The target is the PdcA protein, or possibly one domain of it. Its site consists of helical surfaces and a short connecting loop, with hydrophobic patches set among charged side chains.

Target sequence: MARKYNKLSREALKMLLDGVSRREVKQYLIGKQIGARTAIAVLCRQEMVVLKQRMLGSRQSASSI

Starting antibody Fv: VH: QVQLVQSGAEVKKPGSSVKVSCKASGGSVSEHRLSWVRQAPGQGLEWMGWIIAELGLINYAQKFQGRVIITADESSNTAYMELNSLKSEDTAVYYCAKKIVTIVITSSGIGTKIIVIWGQGTMVTVSS VL: DIVLTQTPLSLPVSLGDQASISCRSSQSLYNELTGNQLHWYLQKPGQSPKLLIYKASNRASGVPDRFSGSGSGTDFTLKISRVEAEDLGVYFCSQDVWLYSVTFGAGTKLELK

A model of the two together, with the target as the first chain:
């Protein structure tokens, strides 16, 4: 279960970084039969990772001002 | 299936602002990355910024930071690009473009397919 | 910012010629999760750009197999095996590797001799 959860998290992150819609990522995760609540939690965590990555990139760009 | 229809051509004076609309059909304006790209006469493509409205993410090219505002309105399924403090150098065709990425399941794993839809372009002329 | 350098800027051809266009990036465009985030567009006269190749080597829907893309990291090539009249226009490479900025090359004009 923990290994499947980690694999799905990496897949969700890859899809979000590629630009797959939230709806399609959610549908993919739900299809893995981990339960809707767990699927939403995985999705939300990976969206937070995307946001954190963007914040770090923004700081690097802004430092040239 | 997805289409992007932009607002009509505009003639503006220096120092004014322009707001170009990009209405989506066949898909939600809030899904996927929607970019604004301009092209001055006889020149190449210049990225201005993008929005991924469902994720609350917006990114502007450094050149336009502080002059450009990109928004999306879910109720009208329309994105907007506003460019302030116009100069003659801002004379260009302005495009919206949507990067649609879908999951493809293969025997070897998860892949993606990419489709990019462009609006027809909006000519903005800045002259005194 | 990531700079994309296209060569040549102008490529005169005869119909039926093979054409080759280079795009070189100032930084690697490879991400271990998403692959090479380098794309090719064609803009025909009076039209919006159209996607030809995504992620270095994948043909977009409806793109003929005479178009092929190759390369990885910093060096990328677009090839047309036999140029047809409908292939004339300006070719742009583009990157979006980090979910931050998007960059375009300056373009390569494919035109008749």
């Amino acid at each position: 279960m923990a290994r499947k959860y980690n694999k799905l998290s990496r897949e969700a992150l890859k899809m979000l970084l590629d630009g797959v819609s939230r709806r399609e990522v959610k549908q993919y995760l739900i299809g893995k039969q981990i339960g809707a609540r767990t699927a939403i939690a995985v999705l939300c965590r990976q969206e937070m990772v995307v946001l954190k990555q963007r914040m770090l990139g923004s700081r690097q760009s802004a430092s040239s001002i | 299936q997805v289409q992007l229809v932009q607002s009509g051509a505009e003639v503006k004076k220096p120092g004014s602002s322009v707001k170009v609309s990009c209405k989506a059909s066949g898909g939600s304006v809030s899904e996927h990355r929607l970019s604004w790209v301009r092209q001055a006469p006889g020149q190449g493509l210049e990225w201005m910024g993008w929005i991924i409205a469902e994720l609350g993410l917006i990114n502007y090219a450094q050149k336009f930071q502080g002059r450009v505002i990109i928004t999306a309105d879910e109720s009208s399924n329309t994105a907007y690009m506003e460019l302030n403090s116009l100069k003659s150098e801002d004379t260009a065709v302005y495009y919206c473009a949507k990067k649609i990425v879908t999951i493809v399941i293969t025997s070897s794993g998860i892949g993606t397919k990419i489709i990019v839809i462009w609006g027809q372009g909006t000519m903005v002329t800045v002259s005194s | 910012d990531i700079v994309l350098t296209q060569t040549p800027l102008s490529l005169p051809v005869s119909l039926g010629d093979q054409a080759s266009i280079s795009c070189r990036s100032s930084q690697s465009l490879y991400n271990e999760l998403t692959g090479n985030q380098l794309h090719w567009y064609l803009q025909k006269p009076g039209q919006s750009p159209k996607l030809l190749i995504y992620k270095a080597s994948n043909r977009a829907s409806g793109v003929p197999d005479r178009f092929s893309g190759s390369g990885s990291g910093t060096d990328f090539t677009l090839k047309i095996s036999r140029v047809e009249a409908e292939d004339l226009g300006v070719y742009f490479c583009s990157q979006d590797v980090w979910l931050y900025s998007v960059t375009f090359g300056a373009g390569t004009k494919l035109e008749l001799k």

No experiments inform this work: structures and binding effects alike are computational predictions. HC and LC mark heavy- and light-chain residues, numbered sequentially along each chain, and unmarked residues belong to the target. Each step modifies the parent, the best design so far.

Step 1 combines HC V29I, HC I110V and LC W98Q. HC Val29 has no stable contact, HC Ile110 rests on Glu11 and Tyr28, and LC Trp98 grazes Gln53. Predicted affinity rises, and this becomes the parent. HC Val110 keeps Tyr28 and hydrogen-bonds to Lys14 through its backbone, while the other two make no lasting contact. That bond may help, but no change is tested alone.

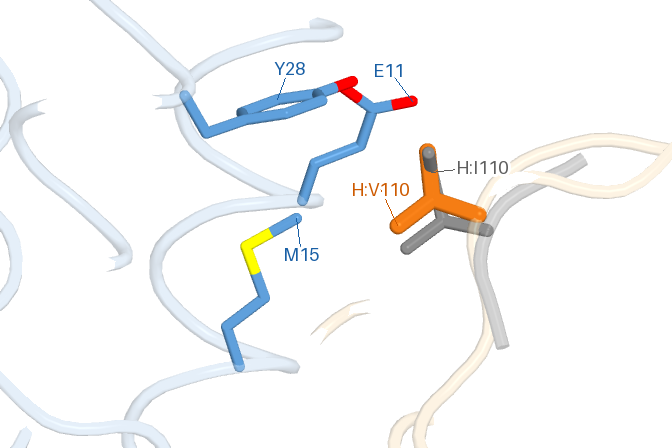
HC I110V beside Glu11, Met15 and Tyr28, with the old side chain gray, the new one orange and target residues blue. Dashes in these pictures mark polar contacts in a single prediction; the discussion ignores those that don't recur across predictions.

Step 2 makes HC N59W, V101W and T102R. HC Asn59 hydrogen-bonds to Arg54, HC Val101 covers the Asp18–Val20 stretch, and HC Thr102 brushes Glu24. By the model, this design is far less likely to bind. It cannot be placed reliably, perhaps because three bulkier side chains crowd the interface.

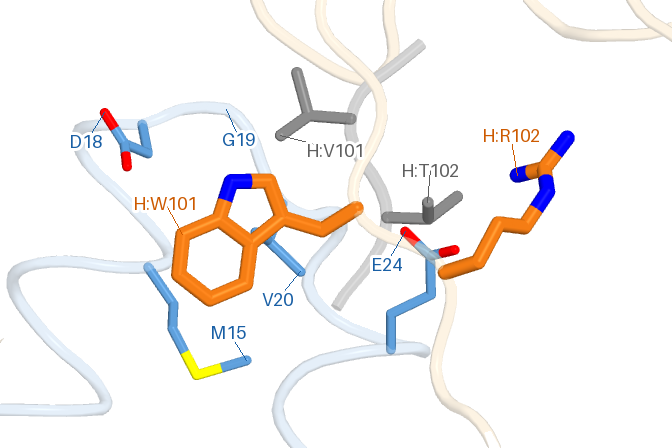
HC V101W and T102R near Asp18, Gly19, Val20 and Glu24.

Step 3 tries HC E31S, I103W and I105V. HC Glu31 forms a salt bridge with Arg23, and HC Ile105 skims Tyr28. HC Ile103 lies against Met15, Val20, Glu24 and Tyr28, its backbone bonded to Glu24. The set is expected to hurt. The antibody shifts, the salt bridge goes, HC Val105 loses touch, and HC Trp103 keeps only Met15 and Tyr28. The indole may be too large for this patch.

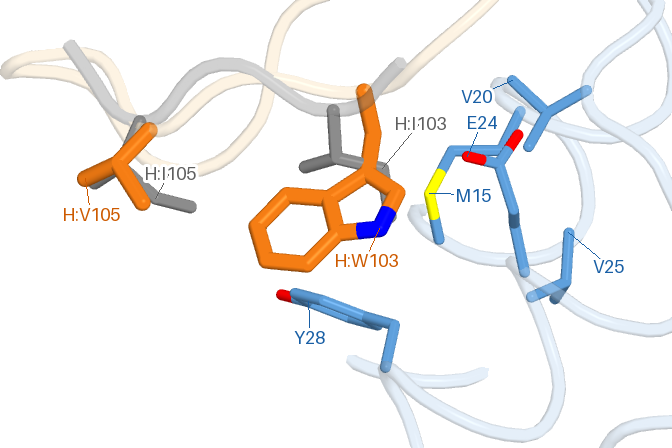
HC I103W and I105V with Met15, Val20, Glu24 and Tyr28.

Step 4 brings HC L57I, K99E and I103F. HC Leu57 contacts Leu51 and Arg54, HC Lys99 grazes Asp18, and HC Ile103 occupies the same patch. Predicted affinity holds about level, so the parent stays. HC Ile57 keeps both partners and HC Glu99 has none. HC Phe103 loses Val20 and the backbone bond but retains the rest, suggesting that a moderate hydrophobic ring is tolerated.

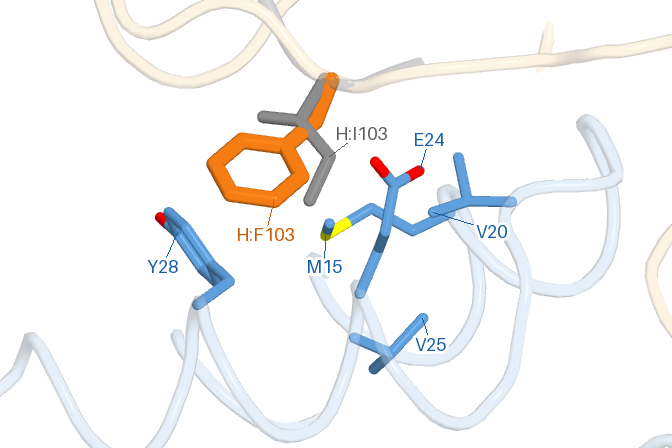
HC I103F among Met15, Val20, Glu24 and Tyr28.

Step 5 introduces HC H32N, HC E54D and LC T34S. HC His32 bonds to the Gly19 backbone and touches Val20 and Ser21, HC Glu54 hydrogen-bonds with Arg22, and LC Thr34 sits against Leu17 and Asp18. The changes are predicted to impair binding. Both HC positions lose their hydrogen bonds, while LC Ser34 bonds to Asp18 but leaves Leu17. The smaller side chains probably reach less well.

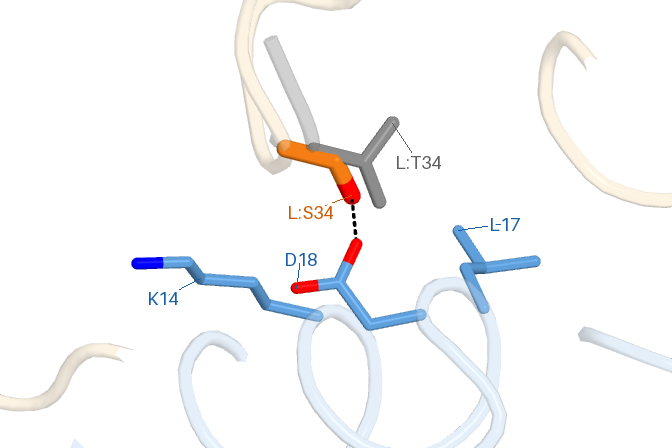
LC T34S next to Lys14, Leu17 and Asp18.

Step 6 is HC V116Y, at a CDR-H3 position with no stable target contact. Predicted affinity falls. The tyrosine makes none either, so the contacts offer no explanation.

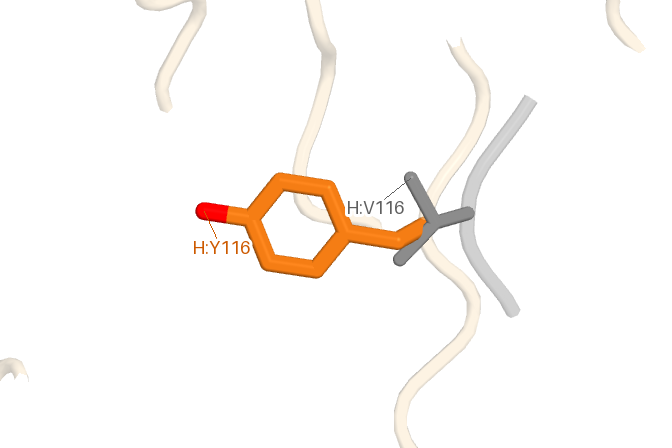
HC V116Y, with no target residue close enough to draw.

Step 7 combines HC E31Y, I105V and V110I, replacing the Arg23 salt-bridge partner and two residues beside Tyr28. The set is expected neither to help nor to hurt, and is not kept. HC Tyr31 hydrogen-bonds to Arg23, apparently substituting for the charge pair. HC Ile110 adds Glu11 and Met15 and keeps the Lys14 bond, but HC His32 loses Gly19 and Val20. Gains and losses may cancel.

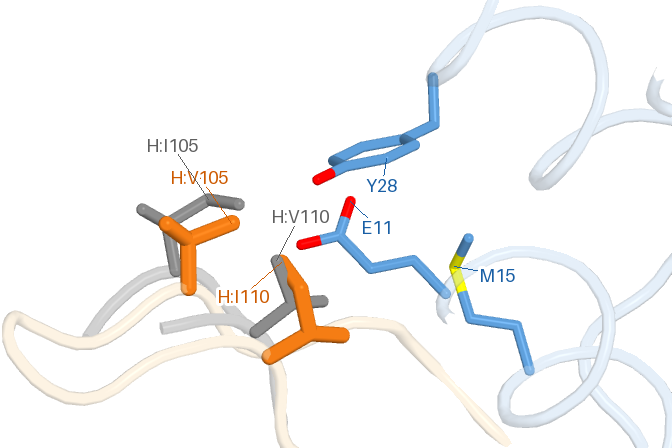
HC V110I and I105V near Glu11, Met15 and Tyr28.

Step 8 makes HC I114T, where the CDR-H3 isoleucine has no lasting contact with the target. This is predicted to improve binding and is carried forward. The threonine also stays clear of the target, so any benefit is presumably indirect, perhaps through loop shape.

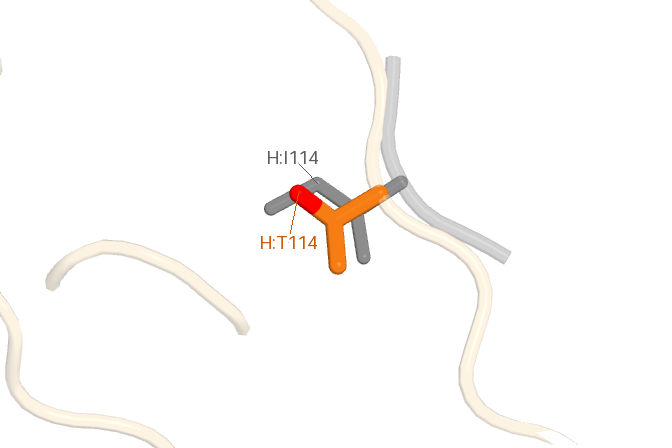
HC I114T, with no target residue within drawing range.

Step 9 tests LC L33I, whose leucine lies on Arg10, Leu13 and Leu17. Predicted affinity is essentially unchanged, and the parent remains. Isoleucine trades Arg10 for Lys14 and keeps both leucines, so either hydrophobic shape seems to suit.

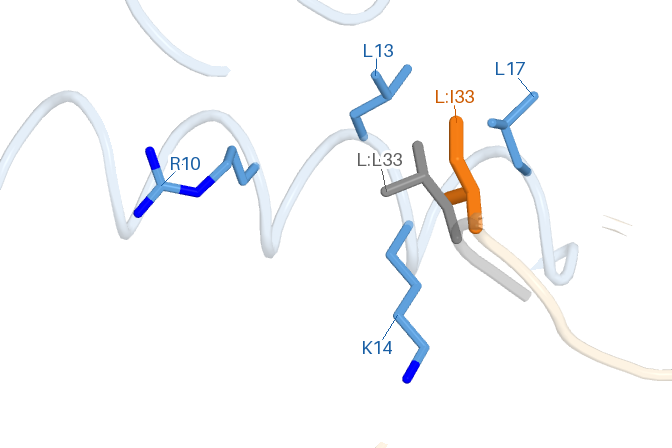
LC L33I facing Arg10, Leu13, Lys14 and Leu17.

Step 10 joins HC I103M with LC L33D and K55R. HC Ile103 and LC Leu33 cover their hydrophobic patches, and LC Lys55 pairs with Asp18. Predicted affinity falls sharply. HC Met103 preserves the isoleucine's contacts, but LC Asp33 touches only Lys14, LC Arg55 makes no salt bridge, and the antibody repositions. The LC changes are the likelier cause, since a carboxylate is a poor match for two leucines.

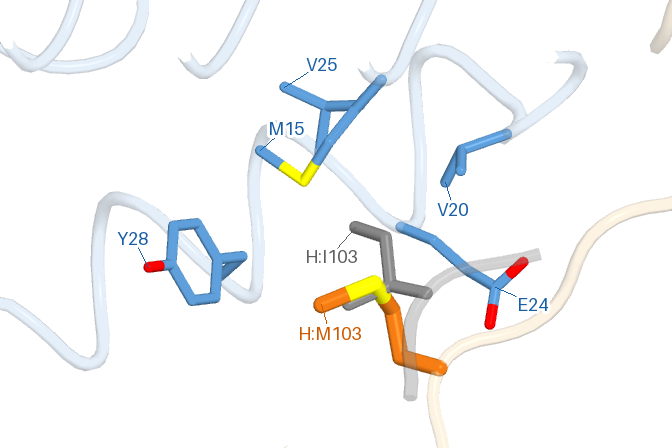
HC I103M with Met15, Val20, Glu24 and Tyr28.

Step 11 is HC E31K, replacing the glutamate that touches Ser21 and pairs with Arg23. The model finds binding far less likely. No reliable complex emerges, plausibly because lysine repels Arg23, which the neutral tyrosine of step 7 could still engage.

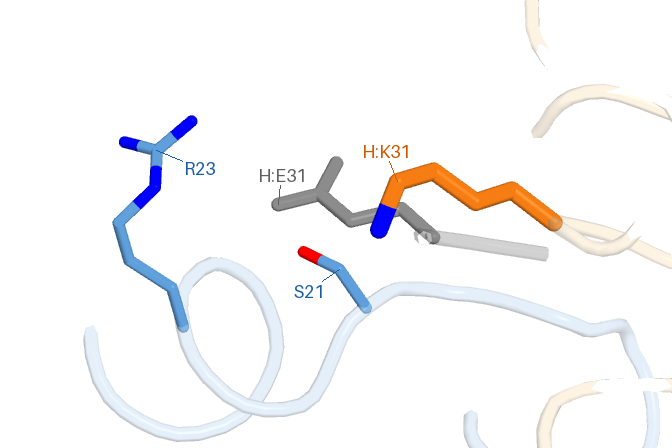
HC E31K beside Ser21 and Arg23.

Step 12 makes HC I52D, HC I58P and LC Y100H. HC Ile52 skims Arg54, HC Ile58 has no stable contact, and LC Tyr100 rests on Gly57 and Ser58. Predicted binding barely moves, and the set is dropped. HC Asp52 gains a salt bridge to Arg54, and LC His100 bonds to the Gly57 backbone. HC Trp50 loses its contact with Arg54, which may offset these gains.

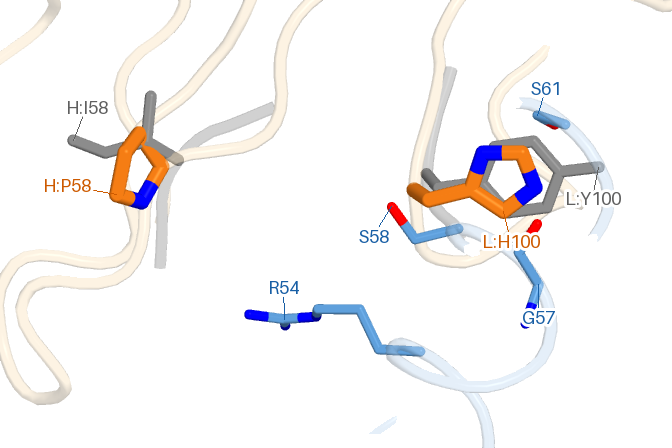
LC Y100H and HC I58P near Arg54, Gly57 and Ser58.

Step 13 tries HC T112I, where threonine touches and hydrogen-bonds to Asp18. Predicted affinity stays similar, so the parent stands. Isoleucine keeps the contact without the bond, and HC Asn59 gains a bond to the Ser58 backbone. The hydroxyl appears dispensable.

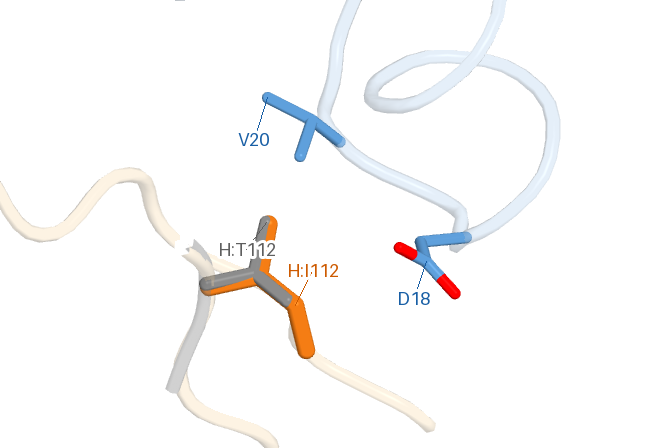
HC T112I beside Asp18 and Val20.

Step 14 changes CDR-L3 with LC V97G, L99I and S101T. LC Leu99 touches Leu17 and bonds through its backbone to Arg54, while the other two lack stable contacts. The set is expected to help and becomes the parent. LC Ile99 now lies against Val50, Gln53 and Arg54, LC Gln98 reaches Leu17 and Asp18, and the HC Ile58 backbone bonds to Arg54. Glycine's flexibility may let the loop reseat, though the three effects cannot be separated.

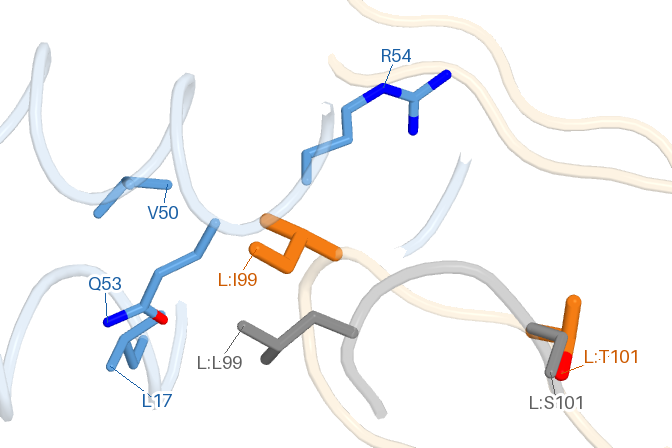
LC L99I and S101T with Leu17, Val50, Gln53 and Arg54.

Step 15 combines HC V101I, HC T102N and LC I99N. HC Val101 covers Asp18–Val20, HC Thr102 brushes Glu24, and LC Ile99 holds the Val50 patch. The changes are predicted to impair binding severely. HC Ile101 keeps its partners and HC Asn102 bonds to Glu24, but LC Asn99 and Gln98 both disengage. A polar residue at LC 99 probably fails to anchor the loop.

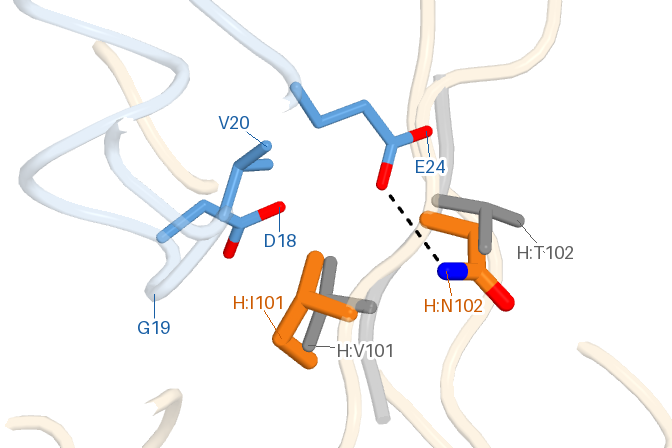
HC V101I and T102N near Asp18, Gly19, Val20 and Glu24.

Step 16 makes HC I58M, HC T102I and LC T34S. The old residues supply, respectively, a backbone bond to Arg54, a light touch on Glu24, and contact with Leu17 and Asp18. Predicted affinity drops steeply. The Arg54 bond disappears, HC Ile102 still only grazes Glu24, and LC Ser34 again bonds to Asp18 while leaving Leu17. These modest losses only partly explain the drop.

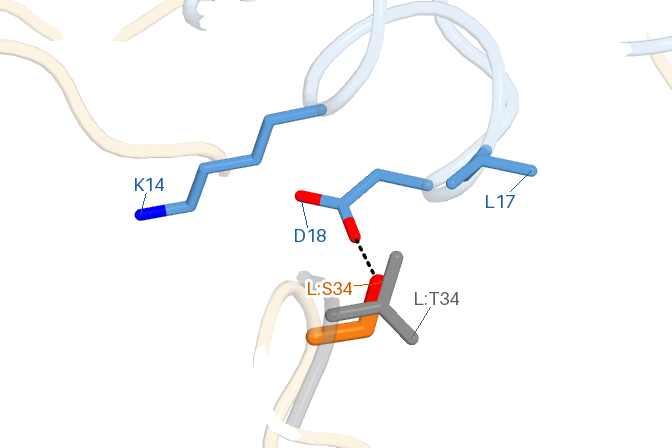
LC T34S with Lys14, Leu17 and Asp18.

Step 17 introduces LC L33Q, K55G and Y100N. LC Leu33 contacts Arg10 and Leu13, LC Lys55 pairs with Asp18, and LC Tyr100 skims Gln53. The set is expected to hurt badly. The antibody shifts, LC Gln33 moves to Leu17, and LC Asn100 meets Arg54 and Gly57. The salt bridge is gone and LC Gln98 loses Leu17 and Asp18. As in step 10, LC 33 and 55 change together, so either could be responsible.

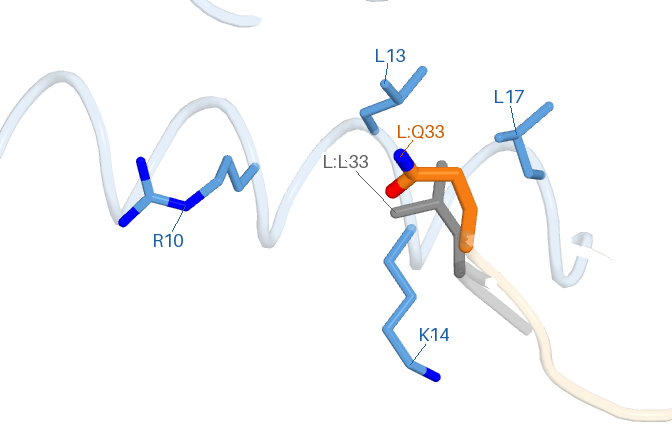
LC L33Q near Arg10, Leu13, Lys14 and Leu17.

The best design comes from step 14 and carries HC V29I, I110V and I114T with LC V97G, W98Q, L99I and S101T. Its predicted affinity is far above the start's, and its interface is modelled with confidence.

Final sequence: VH: QVQLVQSGAEVKKPGSSVKVSCKASGGSISEHRLSWVRQAPGQGLEWMGWIIAELGLINYAQKFQGRVIITADESSNTAYMELNSLKSEDTAVYYCAKKIVTIVITSSGVGTKTIVIWGQGTMVTVSS VL: DIVLTQTPLSLPVSLGDQASISCRSSQSLYNELTGNQLHWYLQKPGQSPKLLIYKASNRASGVPDRFSGSGSGTDFTLKISRVEAEDLGVYFCSQDGQIYTVTFGAGTKLELK

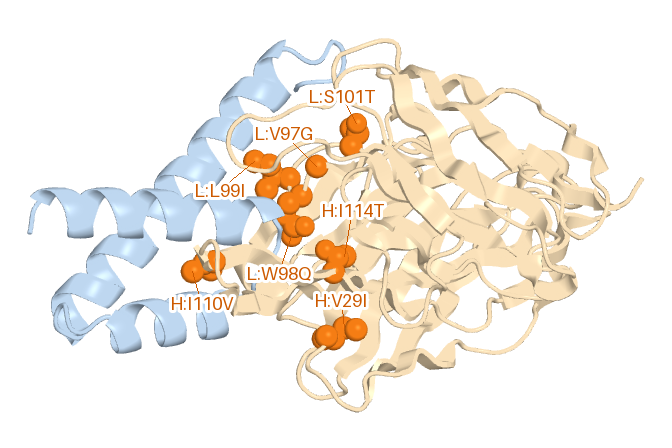
The final complex, with the target pale blue, the antibody pale orange and changed side chains as orange spheres.

The predictions favor medium-sized hydrophobic side chains at HC 103 against Met15, Val20 and Tyr28, at HC 101 over Asp18–Val20, at HC 57 on Leu51, at LC 33 on Leu13 and at LC 99 on Val50. Around these, they favor HC Glu31 opposite Arg23, LC Lys55 opposite Asp18, HC His32 and Glu54 bonding to the backbone at Gly19 and Arg22, and LC Thr34 against Leu17. Away from the target, they prefer threonine to isoleucine at HC 114.

The clearest things to avoid are lysine at HC 31 and tyrosine at HC 116, each tested alone. Combined changes also argue, less firmly, against tryptophan at HC 101 or 103, polar residues at LC 33 or 99, replacing LC Lys55, and smaller side chains at HC 32, HC 54 or LC 34.